The target is a protein adenylyltransferase from Methanomicrobiales.

Target sequence: MPNKTPDKVINQVKAIKPLLSEQYHITRIGIFGSVIRGDYTDESDIDILVEFSEPPGLFKFLEIENYLSDTLNAPVDLVEITGIKTRLKDRILSEVAYV

Starting minibinder sequence: NEEERRERARLIRKLVKRKARRIRRRIEEEGPLYSVLMYVQLRLLLKRGIEAAKHEKEFQAFLKAILKKVEEEIEEAEEEAEEEEEEQ

Co-folded model of the target and the binder:
């Protein structure tokens, strides 16, 4: 069994959510992709959807992504919903589990 | 200073290479939908970086070159996604 079950990942993110909100201006955070669909392995990326009240610049965004990857002990693909076409947005929103 | 600017460019090159490799792997495993998501996010970050680098012409040009490649990949992936929908 992989070490990153949906519940384990959700709980890990929930634990750091106050820091993400205060330090990184994150207003919503959710998990989607293979972890939520149940077809994940220990090598699978964790797909995370975020919304910011104050969007970060290039390097700050990468810092946040690296922090999440280190904290979750897995590669993280951090995705902002901004700029994604409406159709793709609907697909992501249909499966996302908000924390 | 110049060494800090060179260090930032080096970090971005490494990060872009790493993301490109991960995107290729995910296309093979999960199909084009998530590759579009990853390229779109990379495009958004690059546009922010280009704006922030408006006083650093070489770094800005480097980011613009990467952005051009990313936009070509997005266009290709979006065309593939539209063709799949029309065939249904």
């Amino acid at each position: 069994m992989p070490n990153k079950t949906p519940d384990k990942v959700i709980n890990q993110v929930k634990a750091i959510k106050p820091l993400l909100s205060e330090q990184y201006h994150i207003t919503r955070i959710g998990i989607f992709g293979s972890v939520i669909r149940g077809d994940y392995t220990d090598e699978s990326d964790i797909d995370i959807l975020v919304e910011f009240s104050e969007p970060p610049g290039l390097f700050k965004f990468l810092e946040i992504e690296n922090y999440l990857s280190d904290t979750l002990n897995a590669p993280v693909d951090l995705v902002e919903i901004t700029g994604i076409k409406t159709r793709l947005k609907d697909r992501i929103l249909s499966e996302v589990a908000y924390v | 200073n110049e060494e800090e600017r060179r260090e930032r460019a080096r970090l971005i090159r490494k990060l872009v290479k790493r993301k490109a490799r991960r995107i290729r792997r995910r296309i093979e495993e999960e199909g084009p939908l998530y590759s579009v998501l990853m390229y779109v996010q990379l495009r958004l970050l690059l546009k922010r970086g280009i704006e922030a680098a408006k006083h650093e012409k070489e770094f800005q040009a480097f980011l613009k070159a990467i952005l051009k490649k990313v936009e070509e990949e997005i266009e290709e992936a979006e065309e593939e996604a539209e063709e799949e929908e029309e065939e249904q």

All structures here are predictions, and every effect on binding is computed from them rather than measured.

Once p.Gln41Trp/p.Gly49Tyr is made in the starting binder, the predicted interaction with the target is undermined. On helix 2, Gln41 lies against target Phe61, Val79 and Glu80 and hydrogen-bonds to the Glu80 backbone. Tryptophan keeps only Val79 of these and bonds to the target's Leu78 backbone instead. Tyr49 meets target Leu58, which glycine only grazes, but this apparently does not compensate. The starting design remains the running best.

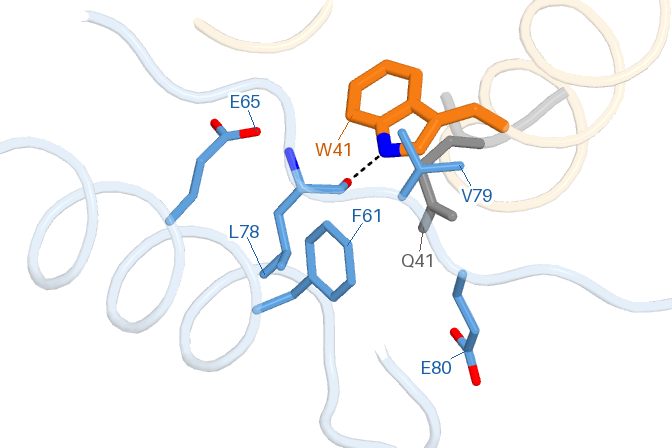
The p.Gln41Trp site, with the old side chain in gray, the new one in orange, and target residues including Phe61, Leu78, Val79 and Glu80 in blue. Here and below, any dashes link polar atoms that lie close in one sampled model; only those that persist from model to model count as bonds in the text.

In the next trial, p.Ile12Val/p.Leu44Lys appears to improve predicted binding. Val12 on helix 1 touches target Leu58 and Phe59, as isoleucine does. On helix 2, Leu44 merely rests against target Glu80, whereas lysine forms a salt bridge with it and a hydrogen bond to the target's Thr82 backbone. Matching that charge is the likelier source of the gain, though neither replacement is made alone here. Both are carried forward.

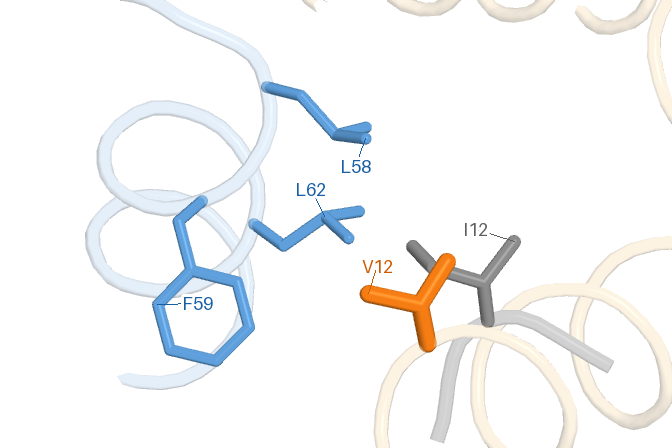
The p.Ile12Val site beside target Leu58, Phe59 and Leu62.

Carrying p.Glu80Lys in the binder, the modelled complex appears less stable than the running best. This helix 3 position has no lasting target contact with either side chain. Binder Tyr34 loses its hydrogen bonds to target Arg37 and Glu95, but the local contacts do not explain why. The replacement is dropped.

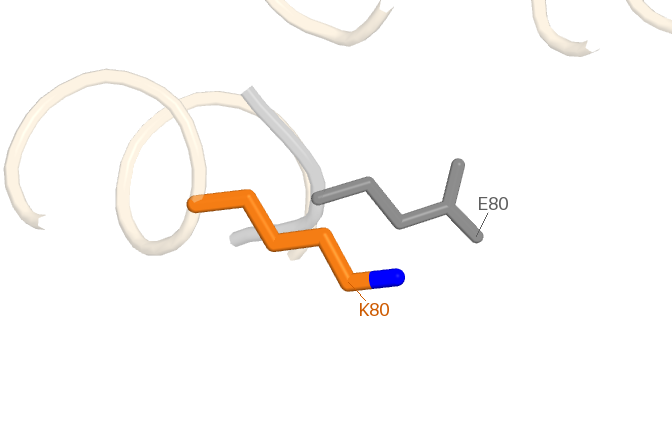
The binder's p.Glu80Lys site, with no target residue near enough to draw.

Following p.Lys44Arg, the complex is predicted to be less stable. Arginine leans on target Gly83 and makes neither lysine's salt bridge to target Glu80 nor its bond to the Thr82 backbone. Positive charge alone seems insufficient, and lysine's compact amine may fit where a broad guanidinium does not. Lys44 stays.

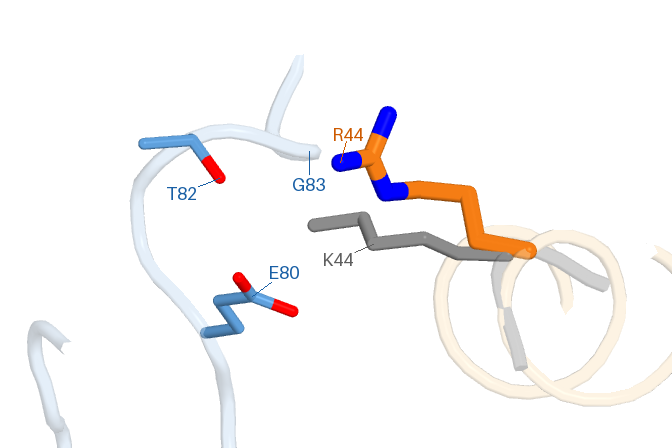
The p.Lys44Arg site with target Glu80, Thr82 and Gly83.

The binder bearing p.Tyr34Lys/p.Leu37Asn is expected to stick to the target worse than the running best. On helix 2, Tyr34 contacts target Phe32 and hydrogen-bonds to Arg37 and Glu95; lysine gives these up and puts a like charge near that arginine. Asn37 gains a bond to the target's Lys85 backbone but loses leucine's contact with Ile92. Repulsion and a polar group in a greasy patch may both cost, and neither replacement is kept.

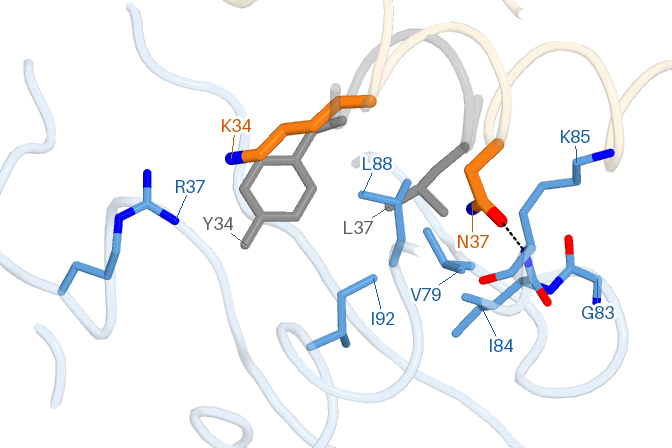
The p.Tyr34Lys/p.Leu37Asn sites with target Arg37, Ile84, Lys85, Leu88 and Ile92.

Once p.Arg18Leu/p.Arg22His is made on helix 1, the computed interaction is roughly preserved. Arg18 only brushes target Asn66, so leucine has little to lose. His22 trades arginine's salt bridges to target Asp45 and Asp77 for a hydrogen bond to Asp77, which suggests some latitude here. The running best is unchanged.

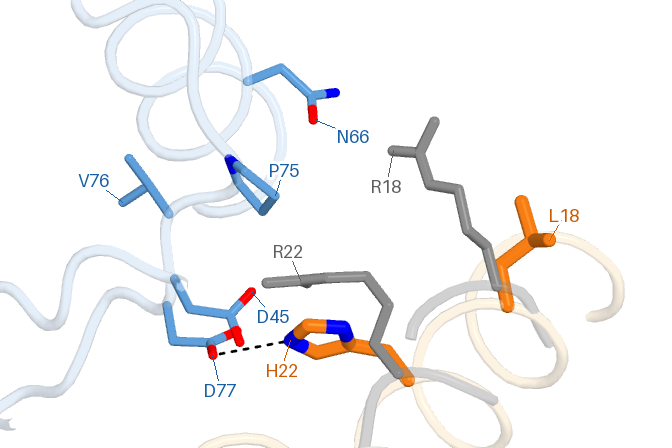
The p.Arg18Leu/p.Arg22His sites near target Asp45, Asn66 and Asp77.

The pair p.Arg8Tyr/p.Glu85Leu appears to improve modelled binding. Position 8 on helix 1 touches target Phe59 before and after. On helix 3, Leu85 exchanges glutamate's salt bridge to target Arg87 for close contact with Arg87 and Leu88. Both sites may prefer nonpolar surface to charge, though their shares cannot be separated. Both replacements join the running best.

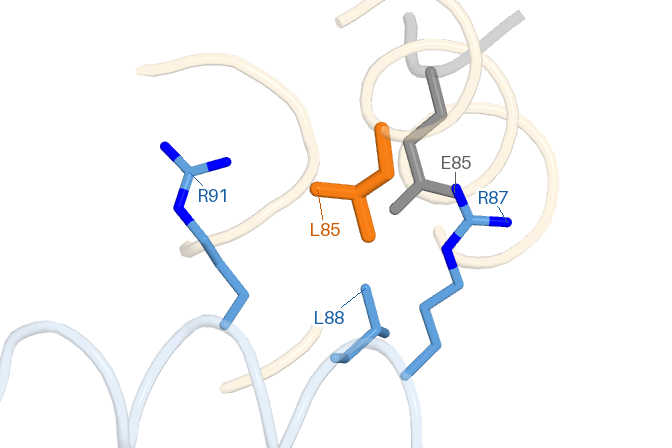
The p.Glu85Leu site with target Arg87, Leu88 and Arg91, the old binder overlaid on the new pose.

Carrying p.Arg26Lys/p.Tyr34Phe, the predicted complex appears less stable than the running best. Arg26 on helix 1 pairs with target Asp45, Asp47 and Asp77, while lysine misses Asp45. Phe34 still meets target Phe32 but lacks the hydroxyl that bonds to target Arg37 and Glu95. Either polar loss could matter, and the pair is set aside.

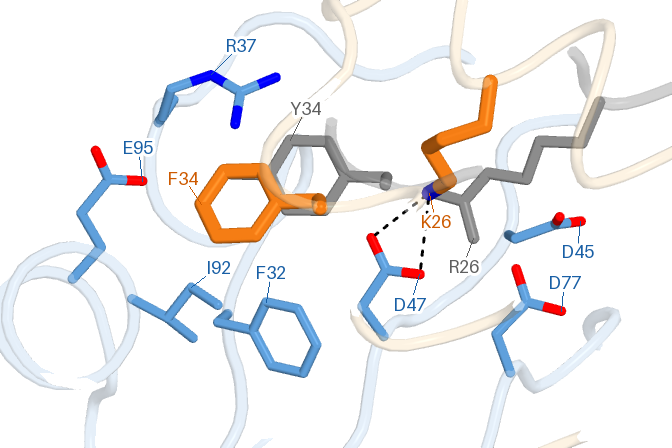
The p.Arg26Lys/p.Tyr34Phe sites with target Phe32, Arg37, Asp45, Asp47, Asp77 and Glu95.

Following p.Arg26Asn/p.Glu78Gln, the modelled complex is less stable. Asn26 offers a hydrogen bond to target Asp45 in place of arginine's salt bridges across the aspartate cluster. On helix 3, Gln78 scarcely reaches target Lys85, glutamate's ionic partner. Neutralizing these paired charges is the probable cost, and neither replacement is retained.

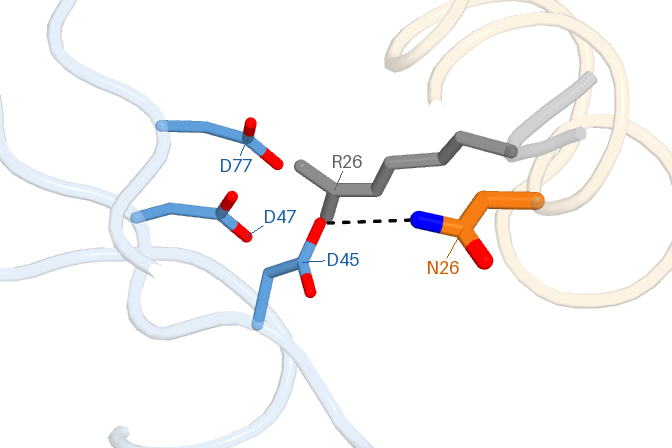
The p.Arg26Asn site facing target Asp45, Asp47 and Asp77.

The binder bearing p.Leu15Lys/p.Leu37Phe is predicted to stick about as well as the running best. Lys15 on helix 1 keeps target Leu62 but loses Phe59. Phe37 stays among target Val79, Ile84 and Ile92, exchanging Phe32 for Leu88, so this patch seems to accept a ring. The running best keeps both leucines.

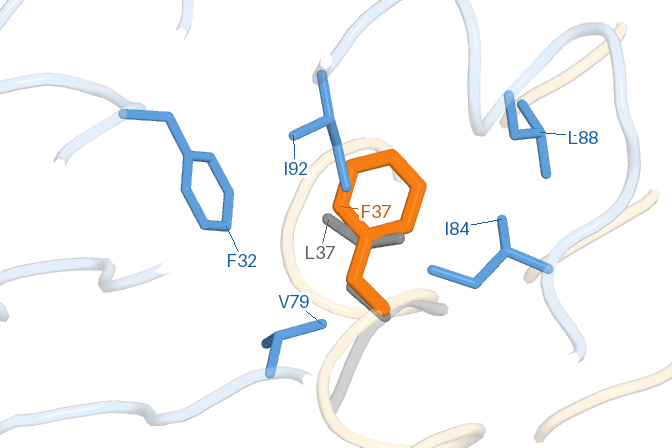
The p.Leu37Phe site among target Phe32, Val79, Ile84, Leu88 and Ile92.

Once p.Leu37Met/p.Glu78Trp is made, the predicted interaction is severely undermined. Met37 retains leucine's partners and adds target Leu88, so its contacts do not explain the drop. Trp78 touches target Lys85 but cannot form glutamate's salt bridge, and binder Gln41 loses its hold on target Glu80. These losses may contribute. The pair is discarded.

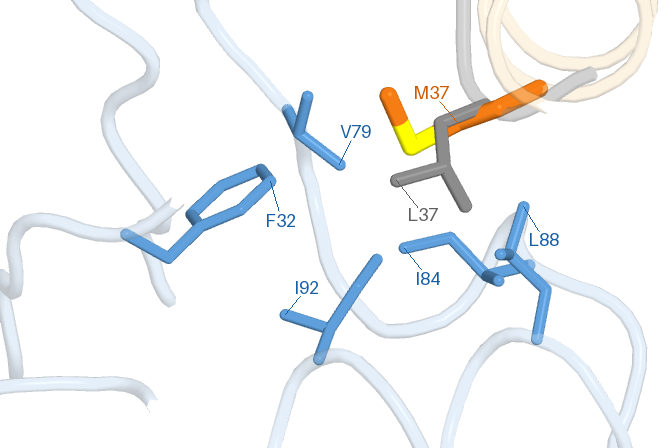
The p.Leu37Met site among target Phe32, Val79, Ile84, Leu88 and Ile92.

The pair p.Arg48Asp/p.Leu85Ile appears to impair computed binding. Arg48 on helix 2 bonds to the target's Pro56 backbone and pairs with its Glu80; the short, acidic aspartate does neither and sits against target Leu58. Ile85 contacts target Arg91 instead of Arg87 and Leu88. Charge reversal, altered branching or both may be responsible, and neither replacement is kept.

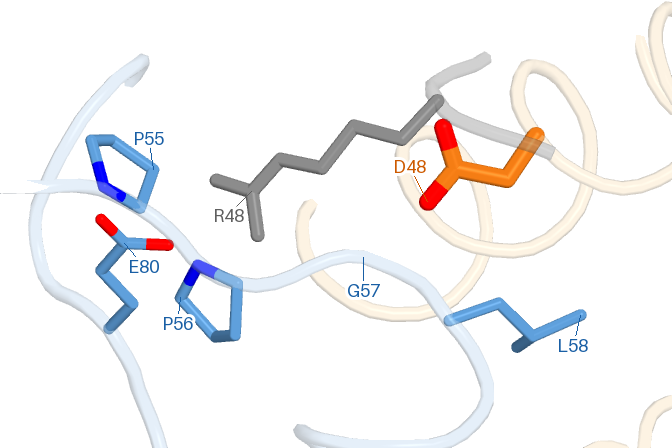
The p.Arg48Asp site near target Pro56, Gly57, Leu58 and Glu80.

Carrying p.Met38Trp, the modelled complex appears far more stable than the running best. Methionine at this helix 2 position touches target Asp77, while tryptophan also covers Val79. The broad indole plausibly fills the space over this target strand more completely. The gain comes even though binder Arg26 loses target Asp45 and binder Tyr34 loses its bond to target Arg37. Trp38 is carried forward.

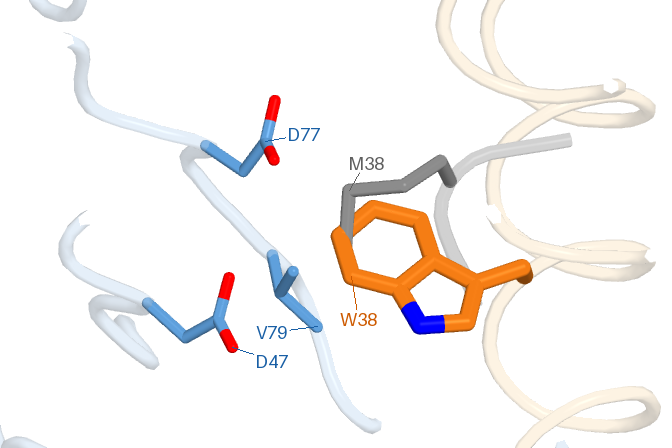
The p.Met38Trp site with target Asp47, Asp77 and Val79.

Following p.Leu37Ala/p.Gln41Ile, the predicted complex is far less stable. Ala37 no longer reaches target Phe32 or Ile92, probably leaving a cavity. Ile41 adds contact with target Phe61 but cannot make glutamine's hydrogen bond to the Glu80 backbone. Binder Trp38 also slips off target Val79. Both replacements are dropped.

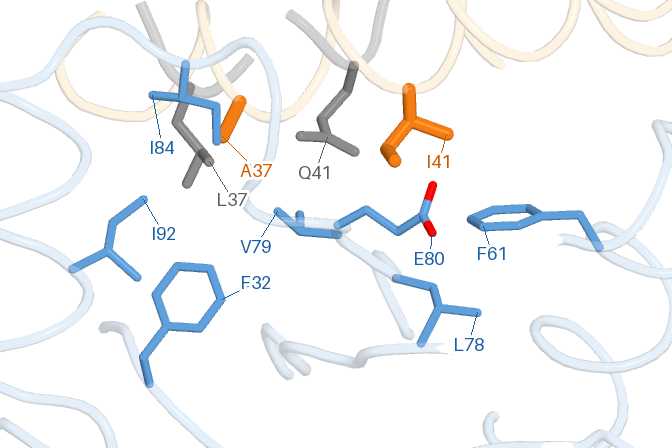
The p.Leu37Ala/p.Gln41Ile sites with target Phe32, Phe61, Val79, Glu80, Ile84 and Ile92.

The binder bearing p.Arg26Trp/p.Leu33Phe is expected to stick far worse than the running best. Trp26 forfeits the salt bridges to target Asp47 and Asp77. Phe33 on helix 2 keeps target Leu88 and Arg91 but loses Ile92. Helix 1 also sheds contacts with target Leu58 and Phe59, suggesting that the added bulk shifts the binder. The running best stands.

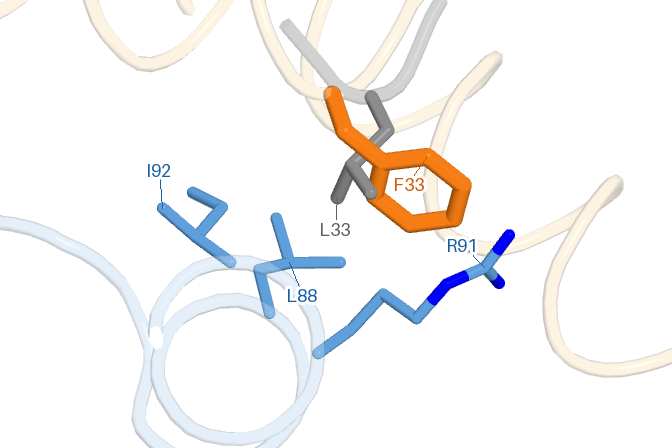
The p.Leu33Phe site beside target Leu88, Arg91 and Ile92.

Once p.Ala81Met/p.Leu85Ser is made on helix 3, the computed interaction is greatly weakened. Ala81 nestles against target Leu88, and Leu85 spans target Arg87, Leu88 and Arg91; neither new residue holds a steady contact. Methionine may be too large for its place, and serine too small and polar. Neither is retained.

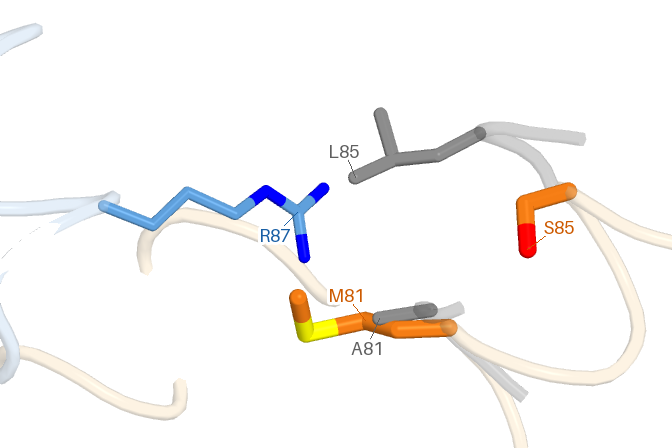
The p.Ala81Met/p.Leu85Ser sites with target Arg87, the old binder overlaid on the new pose.

The pair p.Lys19Leu/p.Arg48Tyr appears to impair predicted binding. Leu19 on helix 1 keeps target Leu62 but loses lysine's salt bridges to Glu65 and Asp77. Tyr48 covers much the same surface as arginine, but gives up the bond to the target's Pro56 backbone and offers target Glu80 a hydrogen bond instead of a salt bridge. Surface contact seems not to substitute for charge pairing, and the pair is set aside.

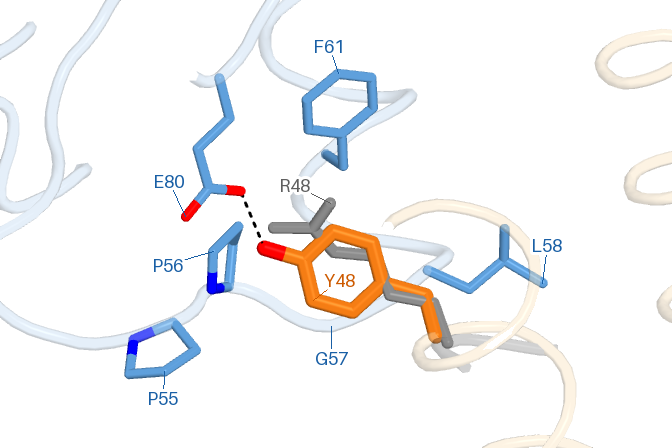
The p.Arg48Tyr site with target Pro56, Gly57, Leu58, Phe61 and Glu80.

The overall best design carries p.Arg8Tyr/p.Ile12Val/p.Met38Trp/p.Leu44Lys/p.Glu85Leu. It is predicted to bind far better than the starting design, and its interface is modelled with confidence.

Final sequence: NEEERREYARLVRKLVKRKARRIRRRIEEEGPLYSVLWYVQLRKLLKRGIEAAKHEKEFQAFLKAILKKVEEEIEEAEEEAEEELEEQ

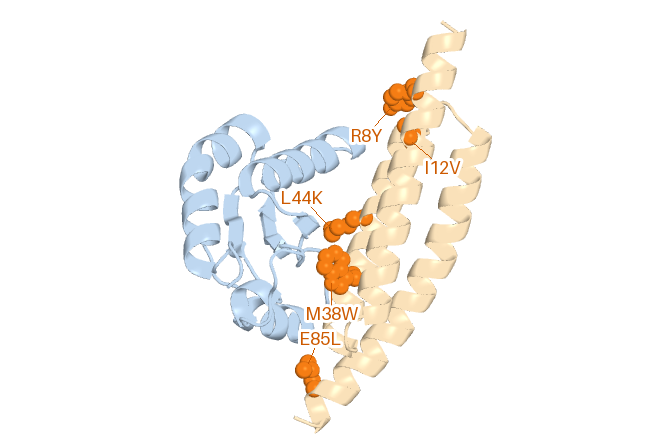
The whole final complex, with the target in pale blue, the binder in pale orange and the side chains that differ from the start as orange spheres.

The predictions favor a binder with a well-filled nonpolar face on helix 2. Tryptophan at 38, over target Asp77 and Val79, is the clearest gain from a single replacement. Binder Leu33 and Leu37 cover the target patch around Ile84, Leu88 and Ile92, with phenylalanine apparently tolerated at 37. On the flanking helices, binder Tyr8, Val12 and Leu15 gather around target Phe59, while a small Ala81 and a nonpolar Leu85 meet target Leu88.

Around this face, the predictions favor specific polar partners. Position 44 prefers lysine to arginine beside target Glu80 and Thr82. Binder Lys19 and Arg26 serve target Glu65, Asp47 and Asp77, binder Arg48 pairs with target Glu80, and binder Glu78 with target Lys85. Binder Tyr34 and Gln41 supply hydrogen bonds to target Glu95 and the target's Glu80 backbone, respectively.

The predictions disfavor neutralizing or reversing those charges, removing those hydrogen-bonding groups, placing small or polar residues at 37 or 85, and adding bulk at 26, 33, 41, 78 or 81. These cautions rest on paired replacements, so the cost at any one position remains an inference.